The target was an antitoxin from Chloroflexota, possibly a single domain of the full protein.

Target sequence: MNDSKQIQEPRMSYTTSVLDLDKPVILERDGQPVAVLMSIQEYERYQTLVEQYQKLSALDARRAADRVVFGDLVGCALSSGEPIWSPTPEPRWRIPYRLFDGTLLAVVEVDARTQAVLLTEDERMTLLEQVERSVTAQDASV

The binder was an antibody Fv with a heavy chain (HC) and a light chain (LC).

Starting sequences: VH: EVQLQQSGAELVKPGASVKLSCTASGFSITDYPMHWVKQRPEQGLEWIGRINAMYDVIRYDPKFQGKATITADTSSNSAYLQVSSLTSEDTAVYYCARAYRPPGAMDYWGQGTSVTVSS VL: DIQMTQTTSSLSASLGDRVTISCRASQDVHSFLNWYQQKPDGTVKLLIYYTSRLQSGVPSRFSGSGSGTDYSLTISNLEQEDVATYFCQQYRKLPYTFGGGTKLEIK

Co-folded model of the target and the binder:
């Protein structure tokens, strides 16, 4: 969380040539890596790559979950929402599925490494029952 | 009007393959999963499989795995069933049907296609 | 696989009668059960879905009930056009399976 605290800059300006880092430098303590020094440009490149990777991984996870939920279980009664990153205890994407009125009906998890959709048989059964009740109630009101 | 128009009757020899068509009108097959159902003479209905053409998700009864191949062509709004290595056990009427919302109820059926495998 | 059993394969009744067709599943299908009508000409249509919900355009003399493994279709005030074979079908678990059918005839 960035805060409103201002940082004075006078000491960085006179050491620019010493801090010209062409590649990352690993700092160690007792033979253990503890930090890395890199240029701000290198850091920004890594941040861009991480953001692109996460966008692709999230997209793939949503597609995998949609394929299971819409293609295999319930058809087009729901909409999927933006994937939510959940790093612990295992890295997973959480895909919310909502009725068209916005009501959250289910959250489907996808393993972030394998893209495997994590549904147990009980969870599949519960989702099917919830959709049957919800969609049929909507059809009856029409 | 929702309609499913199936291809005409087939008389085929054992060992051959046959490809049956089911053309939808009044709806898009990308919006409704398409099913295939077999009915042998004087016997009940037997579910073969379904295709969700929007997501390219296909499921078969294990008894038909390798025997039946379900495909779809969204540009012609048609589903297809291919039955290979035909035997007398494949003599039947084959129906296509669309899935109702919620999925699993087949609310509109084609007229059926008769396949006769004669030795 | 879930086996669906309709023990009555043929049923004969009079016009105006109330008839009930039974269907039993080999395991709980959680009300994921449909009823279909197949006319003598081969025409198939959906009557009831999710145990008791009437499909649009189906006369109200048709009704469905049941839970767990035991389900039934009831036709009240039987009419000549109801001559058909009736199939139950579960959609709780793949592969979807049908009952063997109950052929209804008018005396």
């Amino acid at each position: 969380m960035n805060d409103s605290k201002q940082i004075q800059e006078p000491r960085m300006s006179y050491t620019t040539s010493v801090l010209d880092l062409d590649k990352p430098v690993i700092l160690e303590r007792d033979g253990q890596p503890v930090a890395v020094l890199m240029s701000i440009q290198e850091y920004e490149r890594y941040q861009t790559l991480v953001e692109q990777y996460q966008k692709l991984s999230a997209l793939d996870a949503r597609r995998a979950a949609d394929r299971v939920v819409f293609g295999d279980l319930v058809g087009c009664a729901l909409s999927s929402g933006e994937p939510i990153w959940s790093p612990t205890p295992e890295p997973r994407w959480r895909i919310p599925y909502r009725l068209f009125d916005g009501t959250l009906l289910a959250v489907v998890e996808v393993d972030a490494r394998t893209q495997a959709v994590l549904l147990t048989e009980d969870e599949r059964m519960t989702l099917l029952e919830q959709v049957e009740r919800s969609v049929t109630a909507q059809d009856a009101s029409v | 009007e929702v309609q499913l128009q199936q291809s005409g009757a087939e008389l085929v020899k054992p060992g051959a393959s046959v490809k049956l068509s089911c053309t939808a009108s009044g709806f898009s097959i990308t919006d409704y999963p398409m099913h295939w159902v077999k009915q042998r003479p004087e016997q009940g209905l037997e579910w073969i499989g379904r295709i969700n053409a929007m997501y390219d998700v296909i499921r078969y009864d294990p008894k038909f795995q390798g025997k039946a191949t379900i495909t779809a062509d969204t540009s012609s709004n048609s589903a297809y069933l291919q039955v290979s290595s035909l035997t007398s056990e494949d003599t039947a009427v084959y129906y296509c049907a669309r899935a109702y919302r919620p999925p699993g109820a087949m609310d509109y059926w084609g007229q059926g296609t008769s396949v006769t495998v004669s030795s | 696989d879930i086996q669906m059993t309709q023990t009555t394969s043929s049923l004969s009744a009079s016009l105006g009668d109330r008839v009930t067709i039974s269907c039993r599943a080999s395991q709980d299908v959680h009300s994921f059960l449909n009823w279909y009508q197949q006319k003598p000409d081969g025409t198939v249509k959906l009557l009831i879905y999710y145990t008791s919900r009437l499909q649009s355009g189906v006369p109200s003399r048709f009704s469905g009930s049941g839970s767990g493994t035991d389900y039934s279709l009831t036709i009240s005030n039987l009419e000549q056009e109801d001559v058909a074979t009736y199939f139950c079908q579960q959609y709780r678990k793949l592969p979807y399976t049908f009952g063997g059918g109950t052929k209804l005839e008018i005396k």

The site spanned two largely helical stretches of the target, around D66 to L73 and E121 to R133, and their adjoining loops. Numbering is sequential along each chain, with no antibody scheme, and residues without an HC or LC label are the target's. All structures and binding changes came from computational prediction, and none was measured. Each candidate was compared with the parent, the best design up to that point.

## Candidate 1

N to R at HC position 52 (CDR-H2), together with P to T at HC position 102 (CDR-H3), ranked higher. HC R52 kept the asparagine's hydrogen bond to the F70 backbone and added packing on F70. Where proline had only rested on E132, HC T102 also hydrogen-bonded to it and reached L128. Nearby, HC Y100 and HC R101 formed backbone hydrogen bonds with C76 and G75. Neither substitution could be credited alone, and both passed into the new parent.

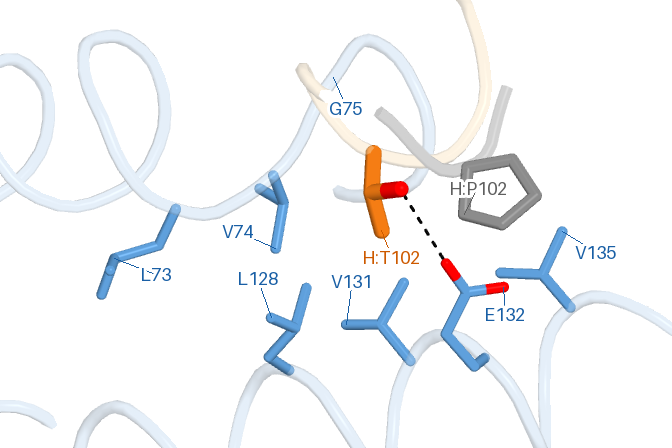
P to T at HC position 102 near target L128, V131 and E132, with the old side chain gray, the new one orange and target residues blue. These views use one predicted model apiece and draw its polar contacts as dashes; only those that persist from model to model count as bonds in the text.

## Candidate 2

R to Y at LC position 53 (CDR-L2) left the ranking about the same. The arginine had packed on and hydrogen-bonded to T136, whereas tyrosine only grazed E132 and R133. The T136 contact appeared dispensable, and the parent stayed.

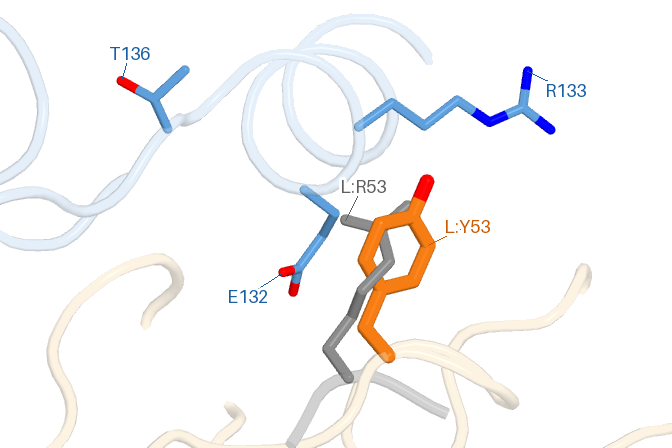
R to Y at LC position 53, with target E132, R133 and T136.

## Candidate 3

The predicted effect of Y to L at HC position 100 was neutral. Leucine lost the ring's packing on C76 but preserved the backbone hydrogen bond to it, suggesting that the main chain mattered more here. The substitution was not kept.

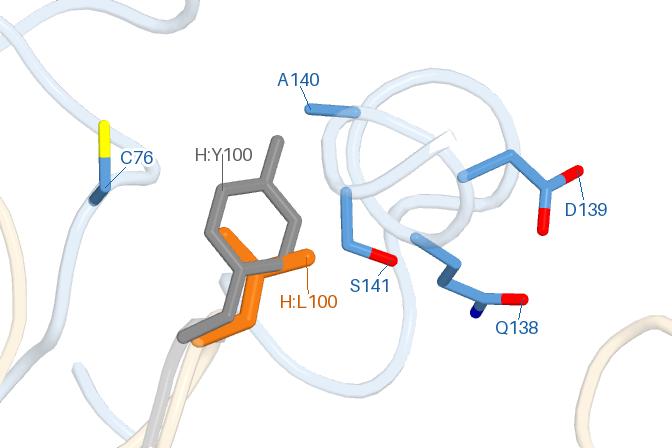
Y to L at HC position 100, with target C76, Q138 and D139.

## Candidate 4

With V to G at HC position 57 (CDR-H2), the design ranked lower. Valine had packed on R67 and G71, while glycine held no lasting contact. The pose shifted, losing the HC R59 salt bridge to D72 and the HC Y100 backbone bond to C76. Removing the side chain may have cost both support and loop rigidity, and the parent was retained.

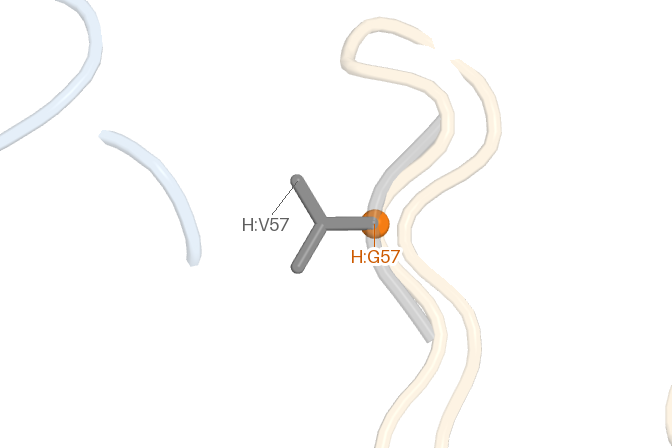
V to G at HC position 57 in superposed models, with no target residue near enough to draw.

## Candidate 5

R to E at HC position 50 (CDR-H2) had a strongly negative predicted effect. The arginine had formed a salt bridge with D72, and the variant could not be placed reliably on the target. Setting one carboxylate against another probably turned attraction into repulsion. The arginine stayed.

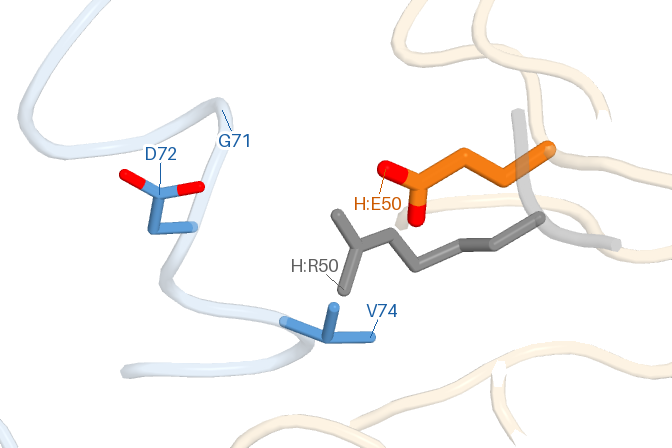
R to E at HC position 50, with target G71, D72 and V74.

## Candidate 6

V to K at HC position 57 ranked level with the parent and was set aside. Lysine gave up G71 but still packed on R67 and hydrogen-bonded to its backbone. Taken with glycine, this suggested that the position needed a side chain against R67, though not specifically valine.

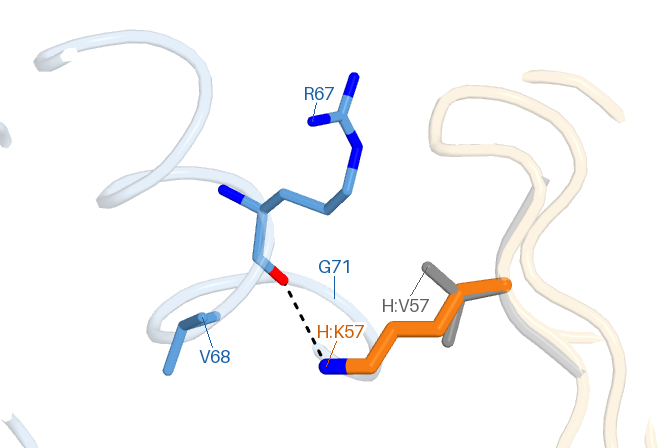
V to K at HC position 57 in superposed models, with target R67, V68 and G71.

## Candidate 7

Y to D at LC position 50 (CDR-L2) ranked far lower and was dropped. Tyrosine had lain against E132, and with aspartate no dependable pose emerged. The likely cost was twofold: a broad packing surface vanished, and a negative charge arrived near E129 and E132.

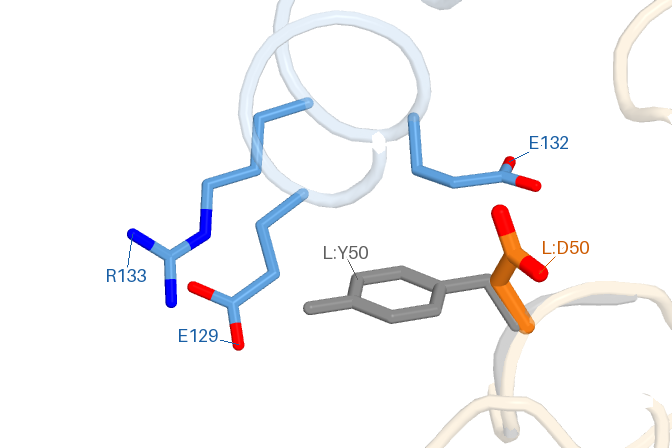
Y to D at LC position 50, laid onto the parent's pose, with target E129, E132 and R133.

## Candidate 8

R to W at LC position 92 (CDR-L3) made no appreciable difference to the ranking. Both side chains packed on M125, so this contact seemed to accept either a long charged residue or an aromatic one. The parent was unchanged.

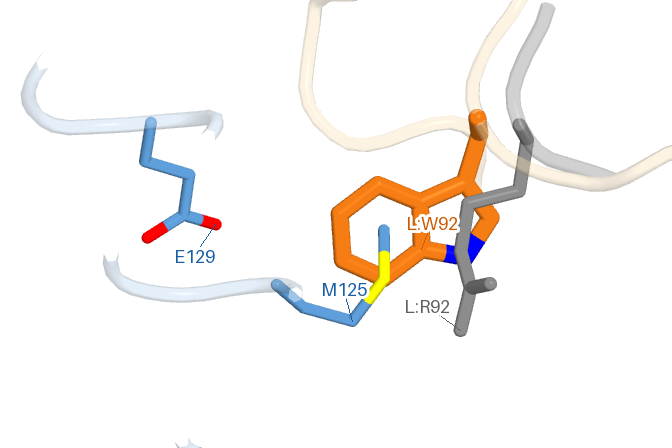
R to W at LC position 92, with target M125 and E129.

## Candidate 9

For R to N at HC position 101, the predicted effect was negligible. Asparagine lost the salt bridge to D139 and the packing on E132, but kept the V135 contact and the backbone bond to G75. As at HC position 100, the main chain appeared to do the important work. The substitution was not adopted.

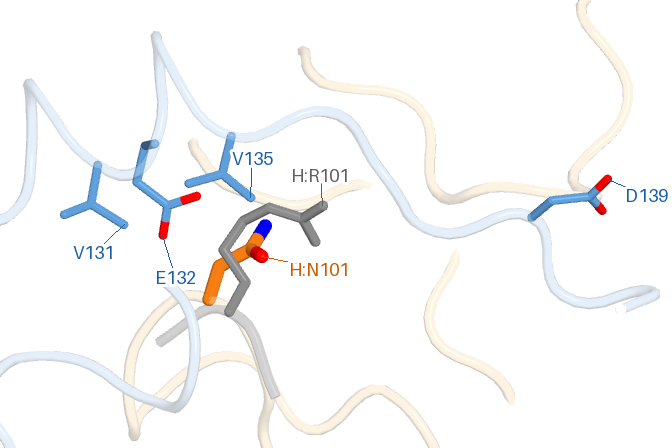
R to N at HC position 101, with target E132, V135 and D139.

## Candidate 10

R to Q at HC position 52, paired with S to A at LC position 56 (CDR-L2), ranked alongside the parent. Glutamine still touched G71 but lost F70, while HC R50 gained a hydrogen bond to the D72 backbone. LC position 56 had no stable contact either way. Arginine thus seemed replaceable at HC position 52, although the parent remained in place.

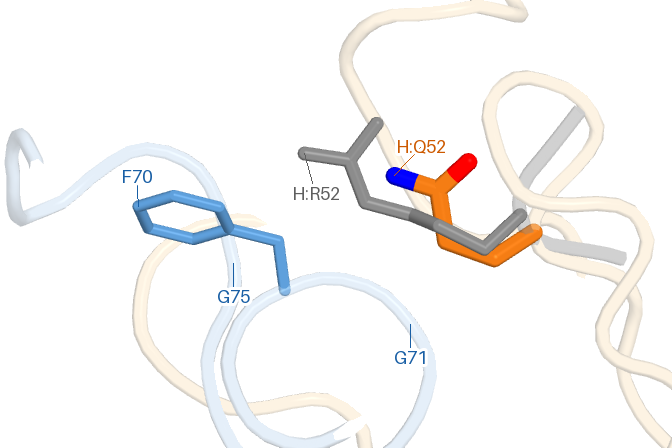
R to Q at HC position 52, with target F70, G71 and G75.

## Candidate 11

Combining R to L at LC position 53 with Y to Q at LC position 91 (CDR-L3) gave a large negative predicted effect. Leucine lost T136, glutamine only brushed the E132 to which tyrosine had hydrogen-bonded, and the pose moved. Since losing T136 had been harmless in candidate 2, the loss of LC Y91 was the likelier cause, though it was not tested alone. Neither substitution was kept.

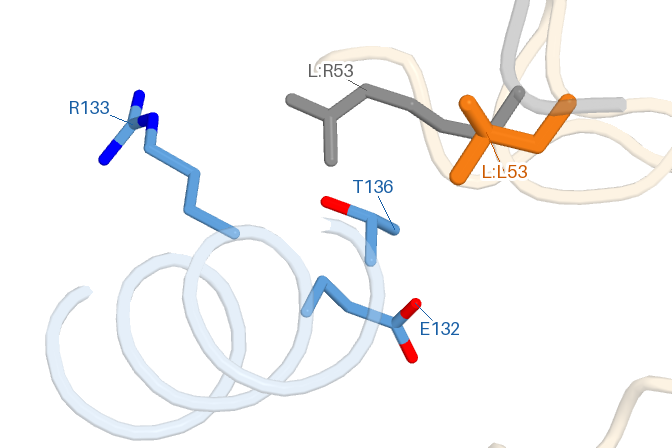
R to L at LC position 53, with target E132, R133 and T136.

## Candidate 12

Y to D at HC position 32 (CDR-H1) and F to R at LC position 32 (CDR-L1) together ranked much lower. HC Y32 had packed on C76, and LC F32 on M125, L128 and E129. The variant's placement was too uncertain to read contacts from. Charged groups plausibly suited these largely nonpolar contacts poorly, but their effects could not be separated, and both were discarded.

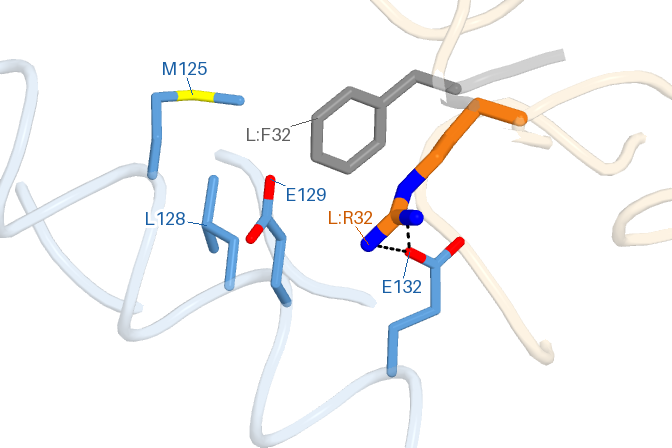
F to R at LC position 32, with target M125, L128, E129 and E132.

## Candidate 13

P to V at HC position 103 (CDR-H3) had a positive predicted effect. Proline had packed on L73 and V74. Valine packed on D72 and L73 and added a backbone hydrogen bond with L73, plausibly through the amide hydrogen that proline lacks. HC T102 also gained packing on V131. This candidate became the parent.

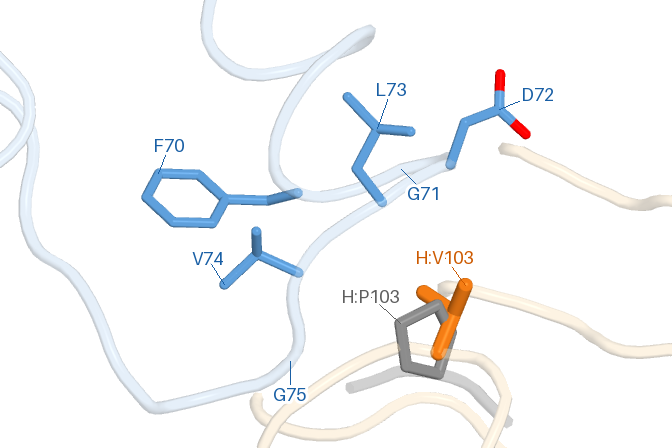
P to V at HC position 103, with target D72, L73 and V74.

## Candidate 14

P to F at HC position 33 (CDR-H1) ranked higher. Proline had touched only G75, whereas the phenyl ring lay along G71, D72, L73 and V74. The broader packing probably outweighed the loss of the contact between HC Y32 and C76. The substitution was carried into the next parent.

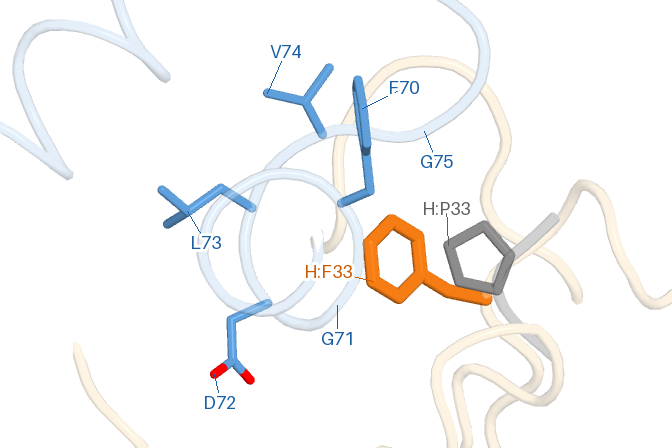
P to F at HC position 33, with target G71 through G75.

## Candidate 15

The ranking held steady with D to Y at HC position 56 (CDR-H2). Both residues hydrogen-bonded to R67 through their own backbone, which would explain the indifference to the side chain. Aspartate was retained.

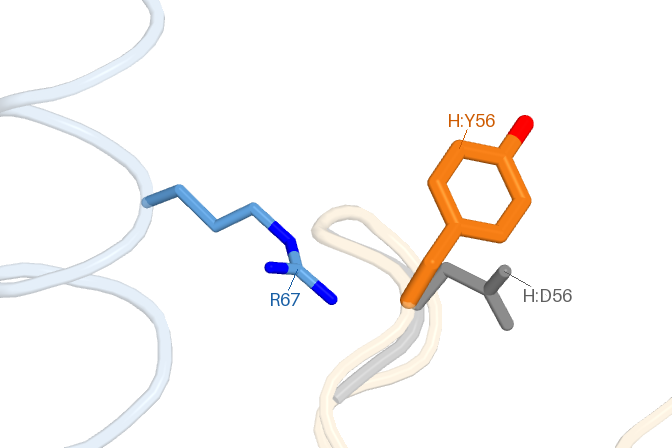
D to Y at HC position 56, with target R67.

## Candidate 16

T to P at HC position 102, a return to the starting residue, ranked far lower. Proline still touched E132 but lost the hydrogen bond to it and the packing on L128 and V131. The neighboring backbone bonds also rearranged, with HC Y100 pairing with G75 in place of HC R101. This isolated the value of threonine in this parent, probably both for its contacts and for the loop shape it allowed, and it stayed.

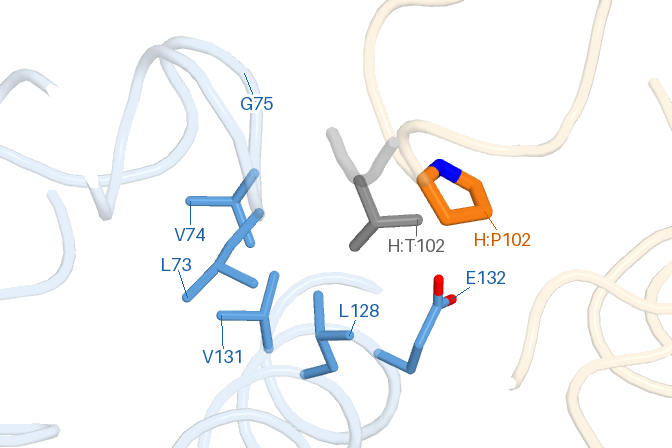
T to P at HC position 102, with target L128, V131 and E132.

## Candidate 17

Y to F at LC position 49, in the framework, had essentially no predicted effect. Tyrosine had only skimmed E132 and D139, and phenylalanine skimmed E132, so the hydroxyl apparently contributed little. The parent stood.

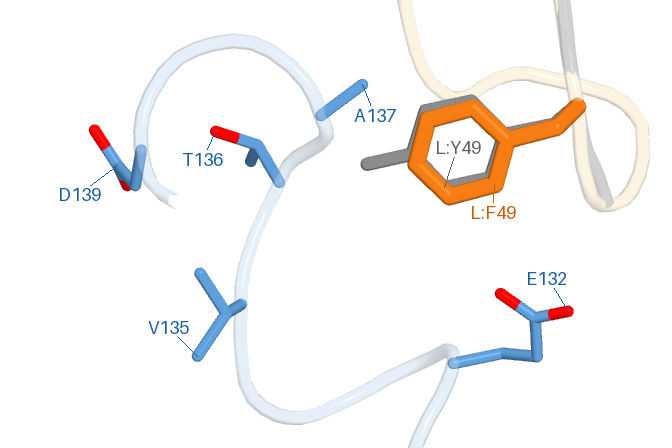
Y to F at LC position 49, with target E132 and D139.

## What the predictions favored

The best design was candidate 14, which ranked far higher than the start and had a confidently predicted interface. It carried P to F at HC position 33, N to R at 52, P to T at 102 and P to V at 103, with the LC unchanged.

Final sequences: VH: EVQLQQSGAELVKPGASVKLSCTASGFSITDYFMHWVKQRPEQGLEWIGRIRAMYDVIRYDPKFQGKATITADTSSNSAYLQVSSLTSEDTAVYYCARAYRTVGAMDYWGQGTSVTVSS VL: DIQMTQTTSSLSASLGDRVTISCRASQDVHSFLNWYQQKPDGTVKLLIYYTSRLQSGVPSRFSGSGSGTDYSLTISNLEQEDVATYFCQQYRKLPYTFGGGTKLEIK

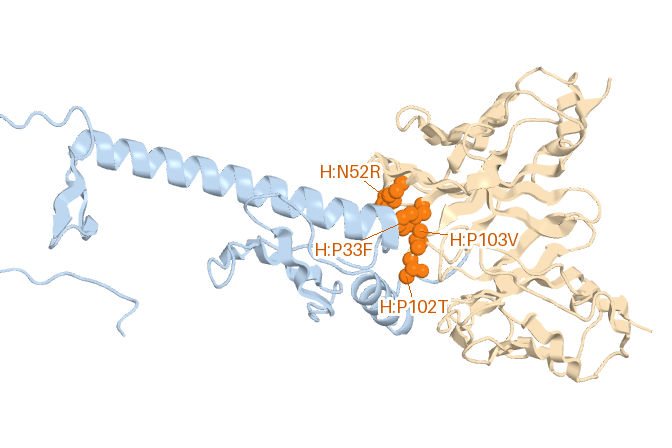
The whole final complex, with the target pale blue, the binder pale orange and side chains that differ from the start as orange spheres.

Along target G71 to C76, the predictions favored a broad aromatic side chain at HC position 33, a positive charge at HC position 50 facing D72, and a CDR-H3 backbone able to hydrogen-bond with L73, G75 and C76. Valine suited HC position 103, and threonine at HC position 102 combined packing on L128 and V131 with a bond to E132. The helix bearing E132 also appeared to favor aromatic partners: LC Y50 and, on evidence from paired substitutions only, LC Y91 and LC F32.

HC positions 52, 56, 100 and 101 and LC positions 49, 53 and 92 each tolerated an alternative, and HC position 57 accepted valine or lysine. The predictions argued against acidic residues facing D72 or E132, glycine at HC position 57, and proline at HC positions 33, 102 and 103.